Researcher: The target is a DUF2187 domain-containing protein from Lactobacillales: MVRVFDYEKWQFKKIRVFLNDGTSTVGELLSIDDVADNDVDDALVLDVDGNPNIGRPIYQKDIKSIELAD

The starting binder is a nanobody, numbered sequentially along its chain: QVQLVESGGGLVQAGDSLRLSCAASGRTRSTNPMGWFRQALGKEREFVAVIYRLGGKAYYTDSVKGRFTISRDNAKNTVYLQMNSLKPEDTAVYYCARPRGLSAWLLNDPNGYYYWGQGTQVTVSS

Modelled complex:
């Protein structure tokens, strides 16, 4: 199981996130969100759109693994 | 739960400086950005500046670039907005805010922000 807060050192790096459903996504890690700030889970917030003004959450429970992409 | 409390507003003359503070209370591990919006009388809330917790990366709306500086003291869990060369157009209620990861958010859109302070009035006379 991945713990998203172990990856703070990769903030503003391009990462690849492999999901439990067998898909993956690539984006710049913008920030990490604490479950205390939401009702879902700890989350990575990524720029997957090529627009750093847009952050999209990926929840820890859905993540299989994470690696640097660049 | 996070609470945000702004301070440092006041009445000043054009050309003066003010420093706003936003103290965040409550425990959070989040590295989401924290920033400032403002709302002038009769207008919509608009983006002013935002800073990320890690790395200190900051973004500003064009009308304040070169005059305003956002900074962060992580030990105090506090964000500051240093406002120099103030103009009557800067008159507004200034709100501290931060987004959350529940849904997609935009840095410059107030609808992407979940936590808000009560606001602090800044009035700049000509």
């Amino acid at each position: 199981m991945v713990r998203v807060f172990d990856y703070e050192k990769w903030q503003f790096k391009k990462i690849r996130v492999f999901l439990n459903d067998g898909t993956s996504t690539v984006g710049e890690l913008l920030s990490i969100d604490d479950v205390a700030d939401n009702d879902v889970d700890d989350a990575l917030v990524l720029d997957v759109d090529g627009n750093p003004n847009i952050g999209r959450p990926i929840y820890q429970k859905d993540i299989k693994s994470i690696e640097l992409a660049d | 739960q996070v609470q945000l409390v702004e301070s440092g507003g006041g009445l000043v003359q054009a050309g003066d400086s003010l420093r706003l503070s936003c103290a965040a209370s409550g425990r959070t591990r989040s590295t989401n950005p924290m920033g400032w919006f403002r709302q002038a009388l009769g207008k919509e809330r608009e983006f002013v500046a935002v800073i990320y917790r890690l790395g200190g990366k900051a973004y500003y709306t064009d009308s304040v670039k070169g005059r305003f500086t956002i900074s962060r003291d992580n030990a105090k869990n506090t964000v500051y907005l240093q406002m120099n060369s103030l103009k009557p157009e800067d008159t507004a209620v200034y709100y501290c805010a931060r987004p959350r990861g529940l849904s997609a958010w935009l840095l410059n859109d107030p609808n992407g922000y979940y936590y808000w302070g009560q606001g602090t009035q800044v009035t700049v006379s000509s």

Where does it sit?

Modeller: Across target strands and their adjoining helices and loops. The site has an acidic stretch, including D33, D34 and D37, and nonpolar residues such as F12, L30 and V45. Nothing here is measured: structures and outcomes alike are computed.

Researcher: Does R29Y+R98G in the binder hurt or help binding?

Modeller: It is predicted to hurt badly. In CDR1, R29 lies against target F5 and forms salt bridges with D34 and D42, while R98 in CDR3 pairs with target D37. The variant has no reliable pose, but removing positive charge from an acidic site is a plausible cause.

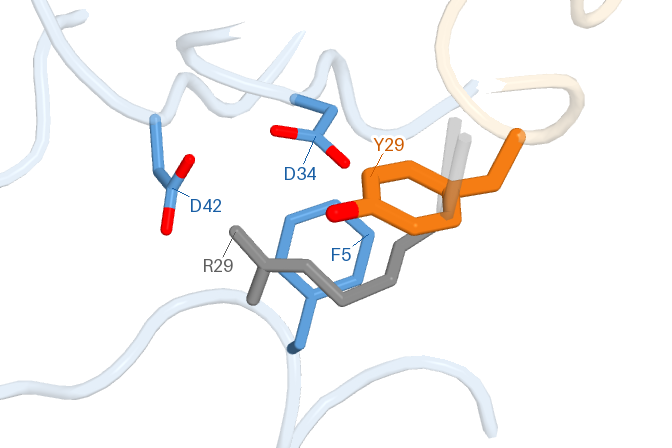
R29Y overlaid on the earlier pose, with the old side chain gray, the new one orange, and target F5, D34 and D42 blue. Here and below, any dashes link polar atoms that lie close in one sampled model; the discussion ignores those that don't recur across predictions.

Researcher: In what direction, if any, would R29V+R98K move binding?

Modeller: Sharply downward in the prediction, with no dependable placement. Lysine keeps the charge at 98, while valine cannot replace R29's salt bridges, though either edit could be responsible.

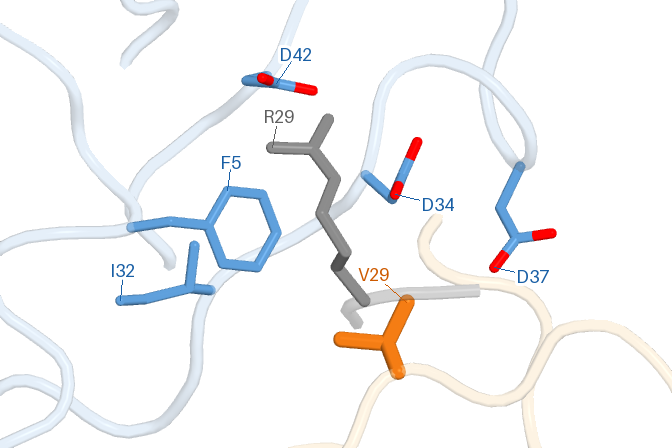
R29V with target F5, D34, D37 and D42.

Researcher: Is T31R+G101E likely to gain or lose affinity?

Modeller: It is expected to lose affinity. T31 in CDR1 hydrogen-bonds to target Q11 and I32, and the G101 backbone in CDR3 to target D33 and Y59. The new contacts are uncertain, but D33 may repel the glutamate.

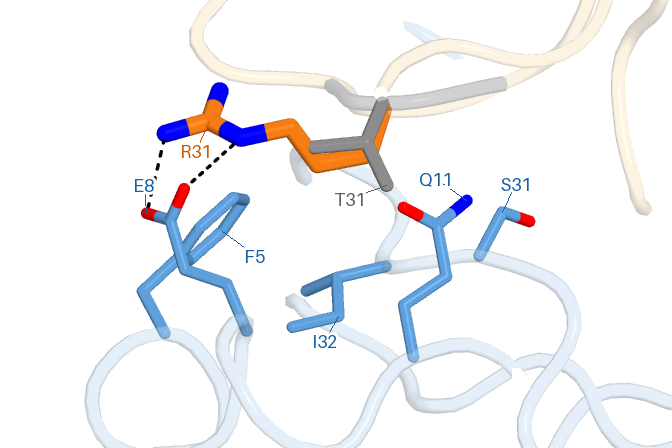
T31R with target E8, Q11 and I32.

Researcher: Would S30N+T31G bind better or worse than the running best, still the starting design?

Modeller: Much worse, as modelled. S30 hydrogen-bonds to target D33, D37 and the D34 backbone. No trustworthy pose emerges; asparagine may fit poorly where a small hydroxyl sits, and glycine may loosen CDR1.

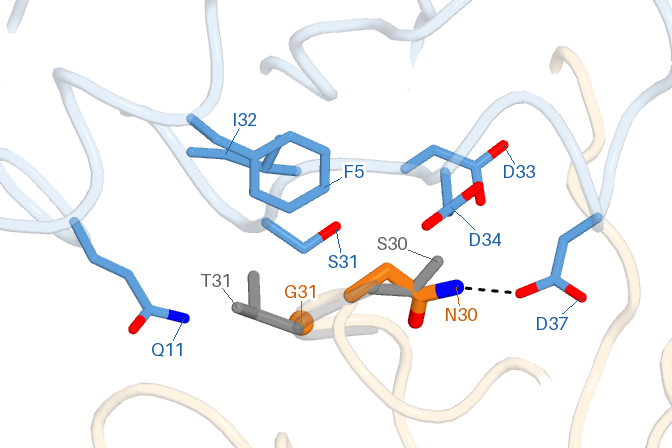
S30N+T31G with target Q11, I32, D33, D34 and D37.

Researcher: Would Y52R+L106R outcompete the running best?

Modeller: No, it is predicted to lose by a wide margin. Y52 in CDR2 rests on target F12 and L30, and L106 in CDR3 on target I54. Charged arginines probably suit these nonpolar partners poorly, though their placement is unresolved.

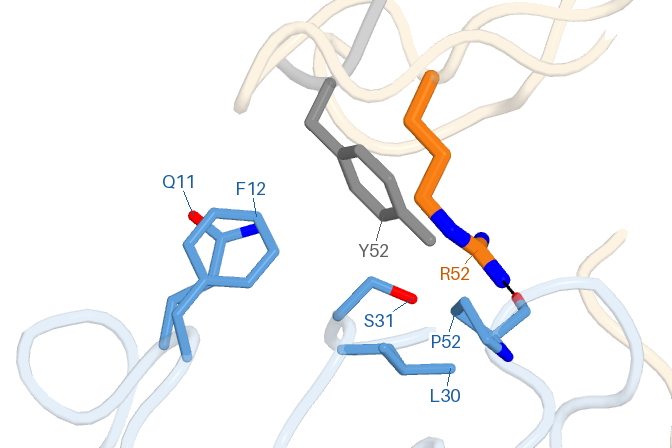
Y52R with target F12 and L30.

Researcher: Does K57R+G101A+A104P hurt or help?

Modeller: It helps predicted binding and becomes the running best. R57 in CDR2 keeps lysine's contact with target F12 and adds a salt bridge to E28. A101 retains its backbone bonds and now nestles against target D33. P104 extends CDR3's contact from target R56 to P57, perhaps also stiffening the loop. Binder R100 loses a hydrogen bond to target D37. No edit can be credited alone.

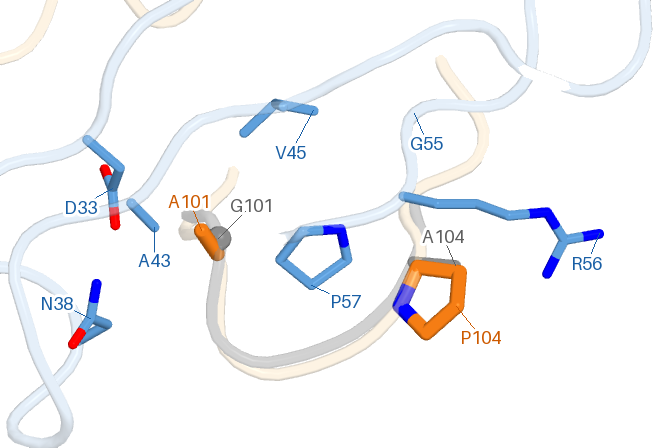
G101A+A104P with target D33, R56 and P57.

Researcher: Which way, if any, would L54F+Y59F move binding?

Modeller: Predicted binding stays about level, so neither CDR2 edit is kept. F54 leans on target Q11 as leucine does. Binder position 59 goes from grazing target P52 to resting against it, without evident benefit.

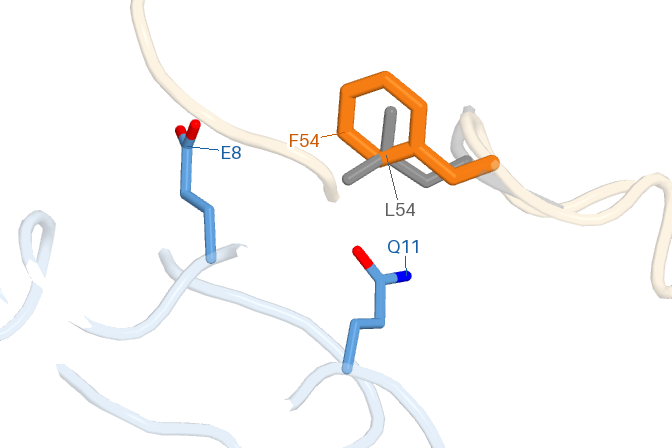
L54F with target E8 and Q11.

Researcher: Should T28S+W105S+Y115F gain or lose affinity?

Modeller: A loss is expected. S28 preserves CDR1's hydrogen bond to target D37. In CDR3, however, S105 gives up tryptophan's packing against target V45 and G55 and its backbone bond to the latter, while F115 loses tyrosine's hydrogen bond and packing at target D37. The CDR3 edits seem the likelier causes.

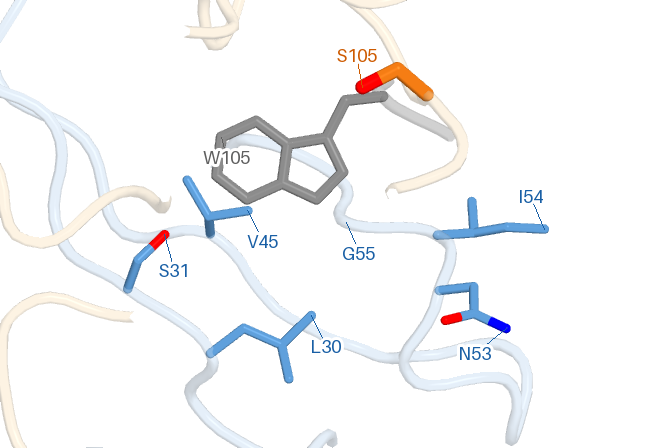
W105S with target V45, N53, I54 and G55.

Researcher: Would T31S+Y52T+R57I bind better or worse than the running best?

Modeller: Far worse in the prediction, which finds no convincing pose. Threonine is probably too short to cover target F12 and L30 as Y52 does, and isoleucine cannot form R57's salt bridge to target E28. S31 keeps a hydroxyl, but its effect cannot be separated.

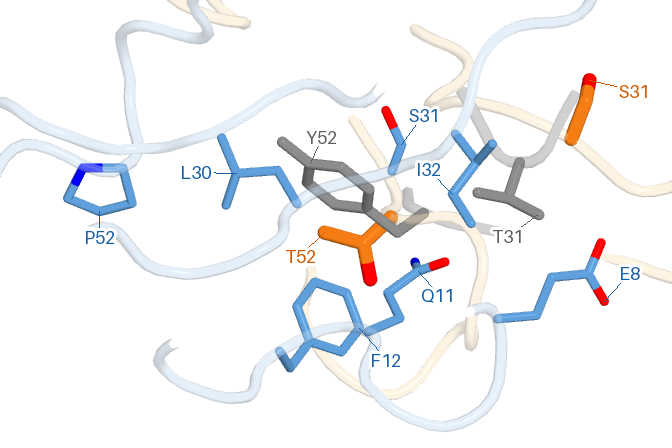
T31S+Y52T overlaid on the earlier pose, with target Q11, F12, L30 and I32.

Researcher: Would R29W+L54I outcompete the running best?

Modeller: No, it is expected to lose. W29 finds no stable partner, forfeiting target F5, D34 and D42, and binder I54 only skims target Q11 and F12. Binder T31 gains contacts, but T28 and S30 lose their bonds to target D37. This suggests R29 helps position CDR1.

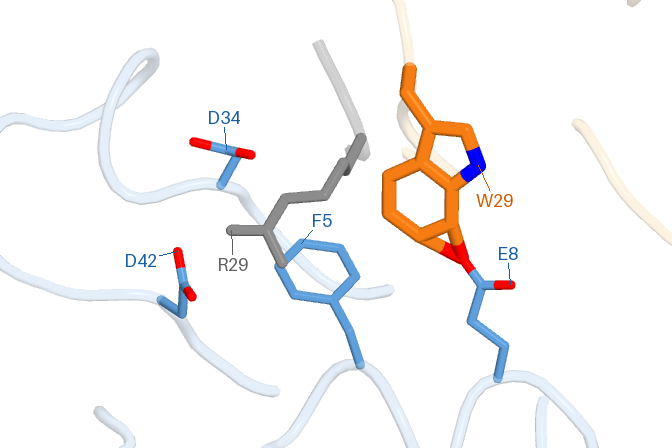
R29W with target F5, D34 and D42.

Researcher: Does P104A+L106G hurt or help?

Modeller: It hurts modelled binding greatly. Packing against target R56, P57 and I54 falls away, and binder T31 and N32 lose hydrogen bonds, although R100 gains a salt bridge to target D39. Removing proline while adding glycine may leave CDR3 too flexible.

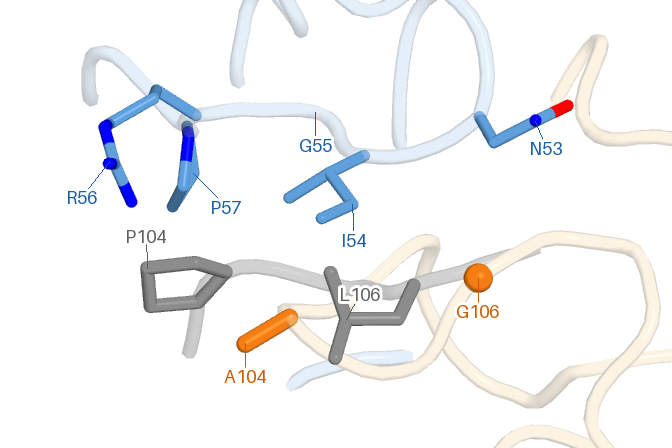
P104A+L106G with target I54, R56 and P57.

Researcher: In what direction would S30L+L102G+W105Q move binding, if at all?

Modeller: Steeply downward, as computed, and the pose is uncertain. Leucine lacks S30's hydroxyl for the target aspartates, and glutamine lacks W105's broad ring for target V45. L102 bonds to target Y59 through its backbone, which glycine might make too mobile.

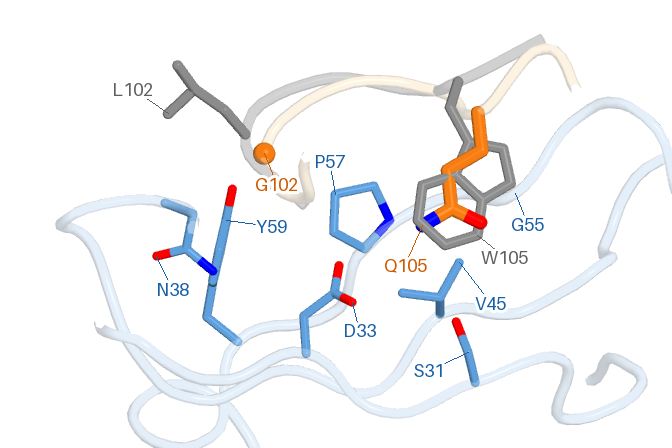
W105Q+L102G with target N38, V45, G55 and Y59.

Researcher: Is Y59A+L106N likely to gain or lose affinity?

Modeller: It is predicted to gain, and becomes the running best. The local contacts do not explain why: A59 has no lasting partner, and N106 trades packing on target I54 for a faint touch of N53. Elsewhere, binder R100 gains a hydrogen bond to the target's D37 backbone and a salt bridge to D39, so the benefit may be indirect.

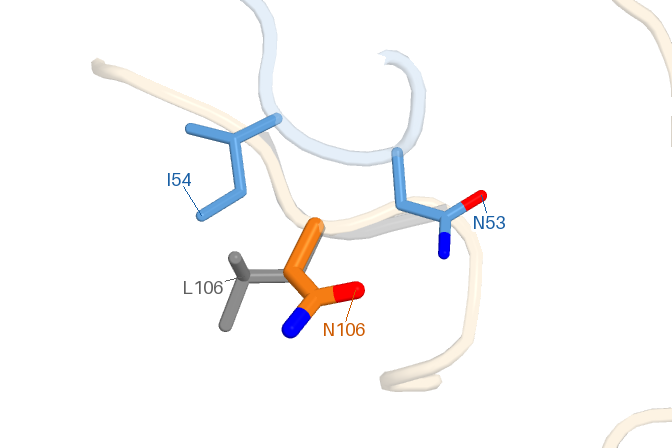
L106N with target N53 and I54.

Researcher: Would R29M+R57K+L102G bind better or worse than that?

Modeller: Much worse, the prediction says, without settling on a pose. Methionine cannot form R29's salt bridges to target D34 and D42, lysine may miss target E28, and glycine may unsettle the backbone bond to target Y59. Their separate shares are unknown.

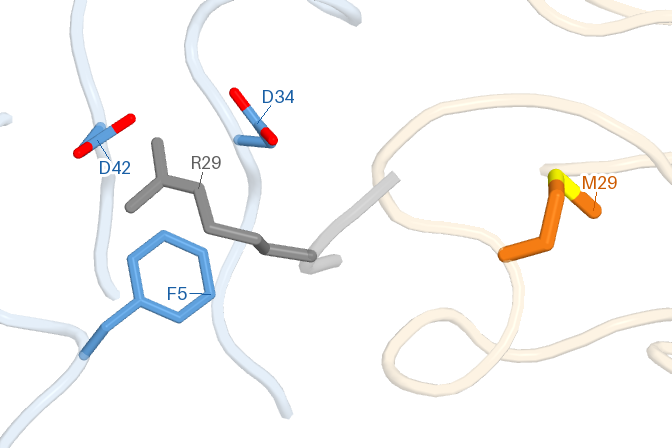
R29M overlaid on the earlier pose, with target F5, D34 and D42.

Researcher: Would L54S+S103V outcompete the running best?

Modeller: No, as modelled it would lose. S54 swaps packing for a hydrogen bond to target Q11, while V103 in CDR3, like serine, just brushes target P57. Binder T31 loses its bond to Q11, and Y52 its contact with target S31. The new bond may not repay those losses.

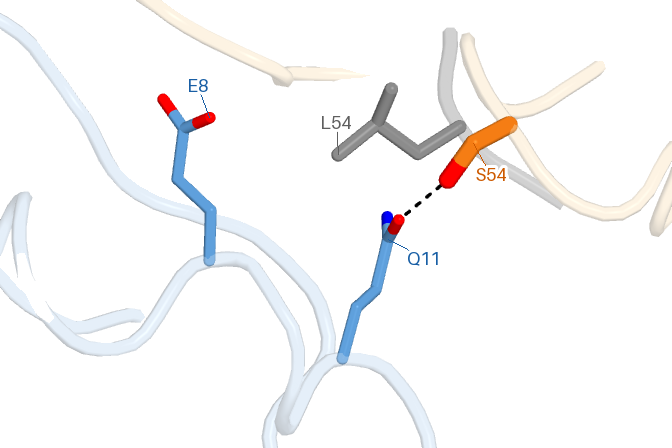
L54S with target E8 and Q11.

Researcher: Does G55R+N108L hurt or help?

Modeller: It is predicted to help, and both edits are kept. The old residues hardly reach the target. Now R55 in CDR2 lies along target Q11 and F12 and bonds to Q11 through its backbone, while L108 in CDR3 rests on target N53. Binder L54 also meets target E8, though T31 loses its Q11 bond. Broader packing plausibly explains the gain.

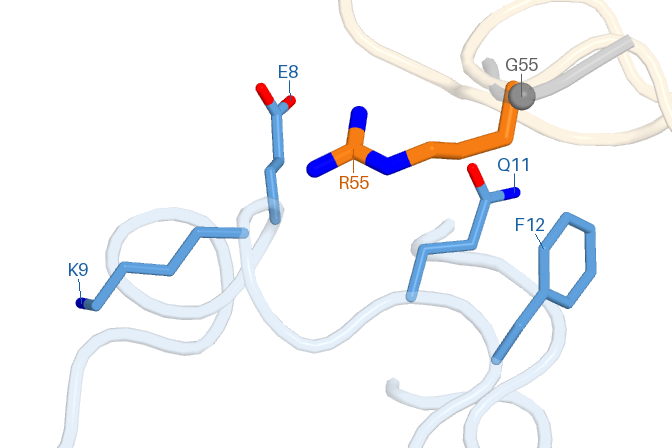
G55R with target E8, K9, Q11 and F12.

Researcher: Which design is best overall?

Modeller: The one carrying G55R+K57R+Y59A+G101A+A104P+L106N+N108L. Its interface is modelled with confidence, and it is predicted to bind far better than the start: QVQLVESGGGLVQAGDSLRLSCAASGRTRSTNPMGWFRQALGKEREFVAVIYRLRGRAAYTDSVKGRFTISRDNAKNTVYLQMNSLKPEDTAVYYCARPRALSPWNLLDPNGYYYWGQGTQVTVSS

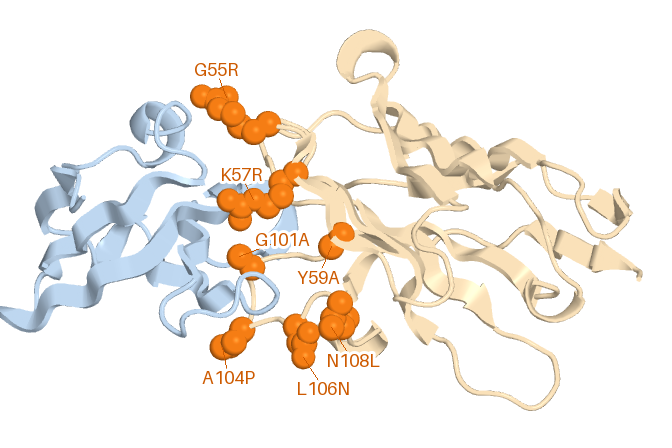
The whole final complex, target pale blue and binder pale orange, with side chains that differ from the start as orange spheres.

Researcher: What does this target want from a binder?

Modeller: Every variant combines edits, so single-position lessons are inferences. Facing the target's acidic stretch, the predictions favor arginines at binder positions 29, 98 and 100, a small hydroxyl side chain at 30, and tyrosine at 115. For its nonpolar patches, they favor the binder's aromatic Y52 and W105, with a sizeable nonpolar residue at 54.

Around that core, they favor binder R55 and R57 over target F12, with R57 reaching E28, and A101, L102, P104 and L108 in CDR3. Binder positions 59 and 106 need not be bulky, since alanine and asparagine together do well. The predictions argue against neutralizing R29, shrinking Y52 or W105, putting an acid beside target D33, or introducing glycine into the contacting loops.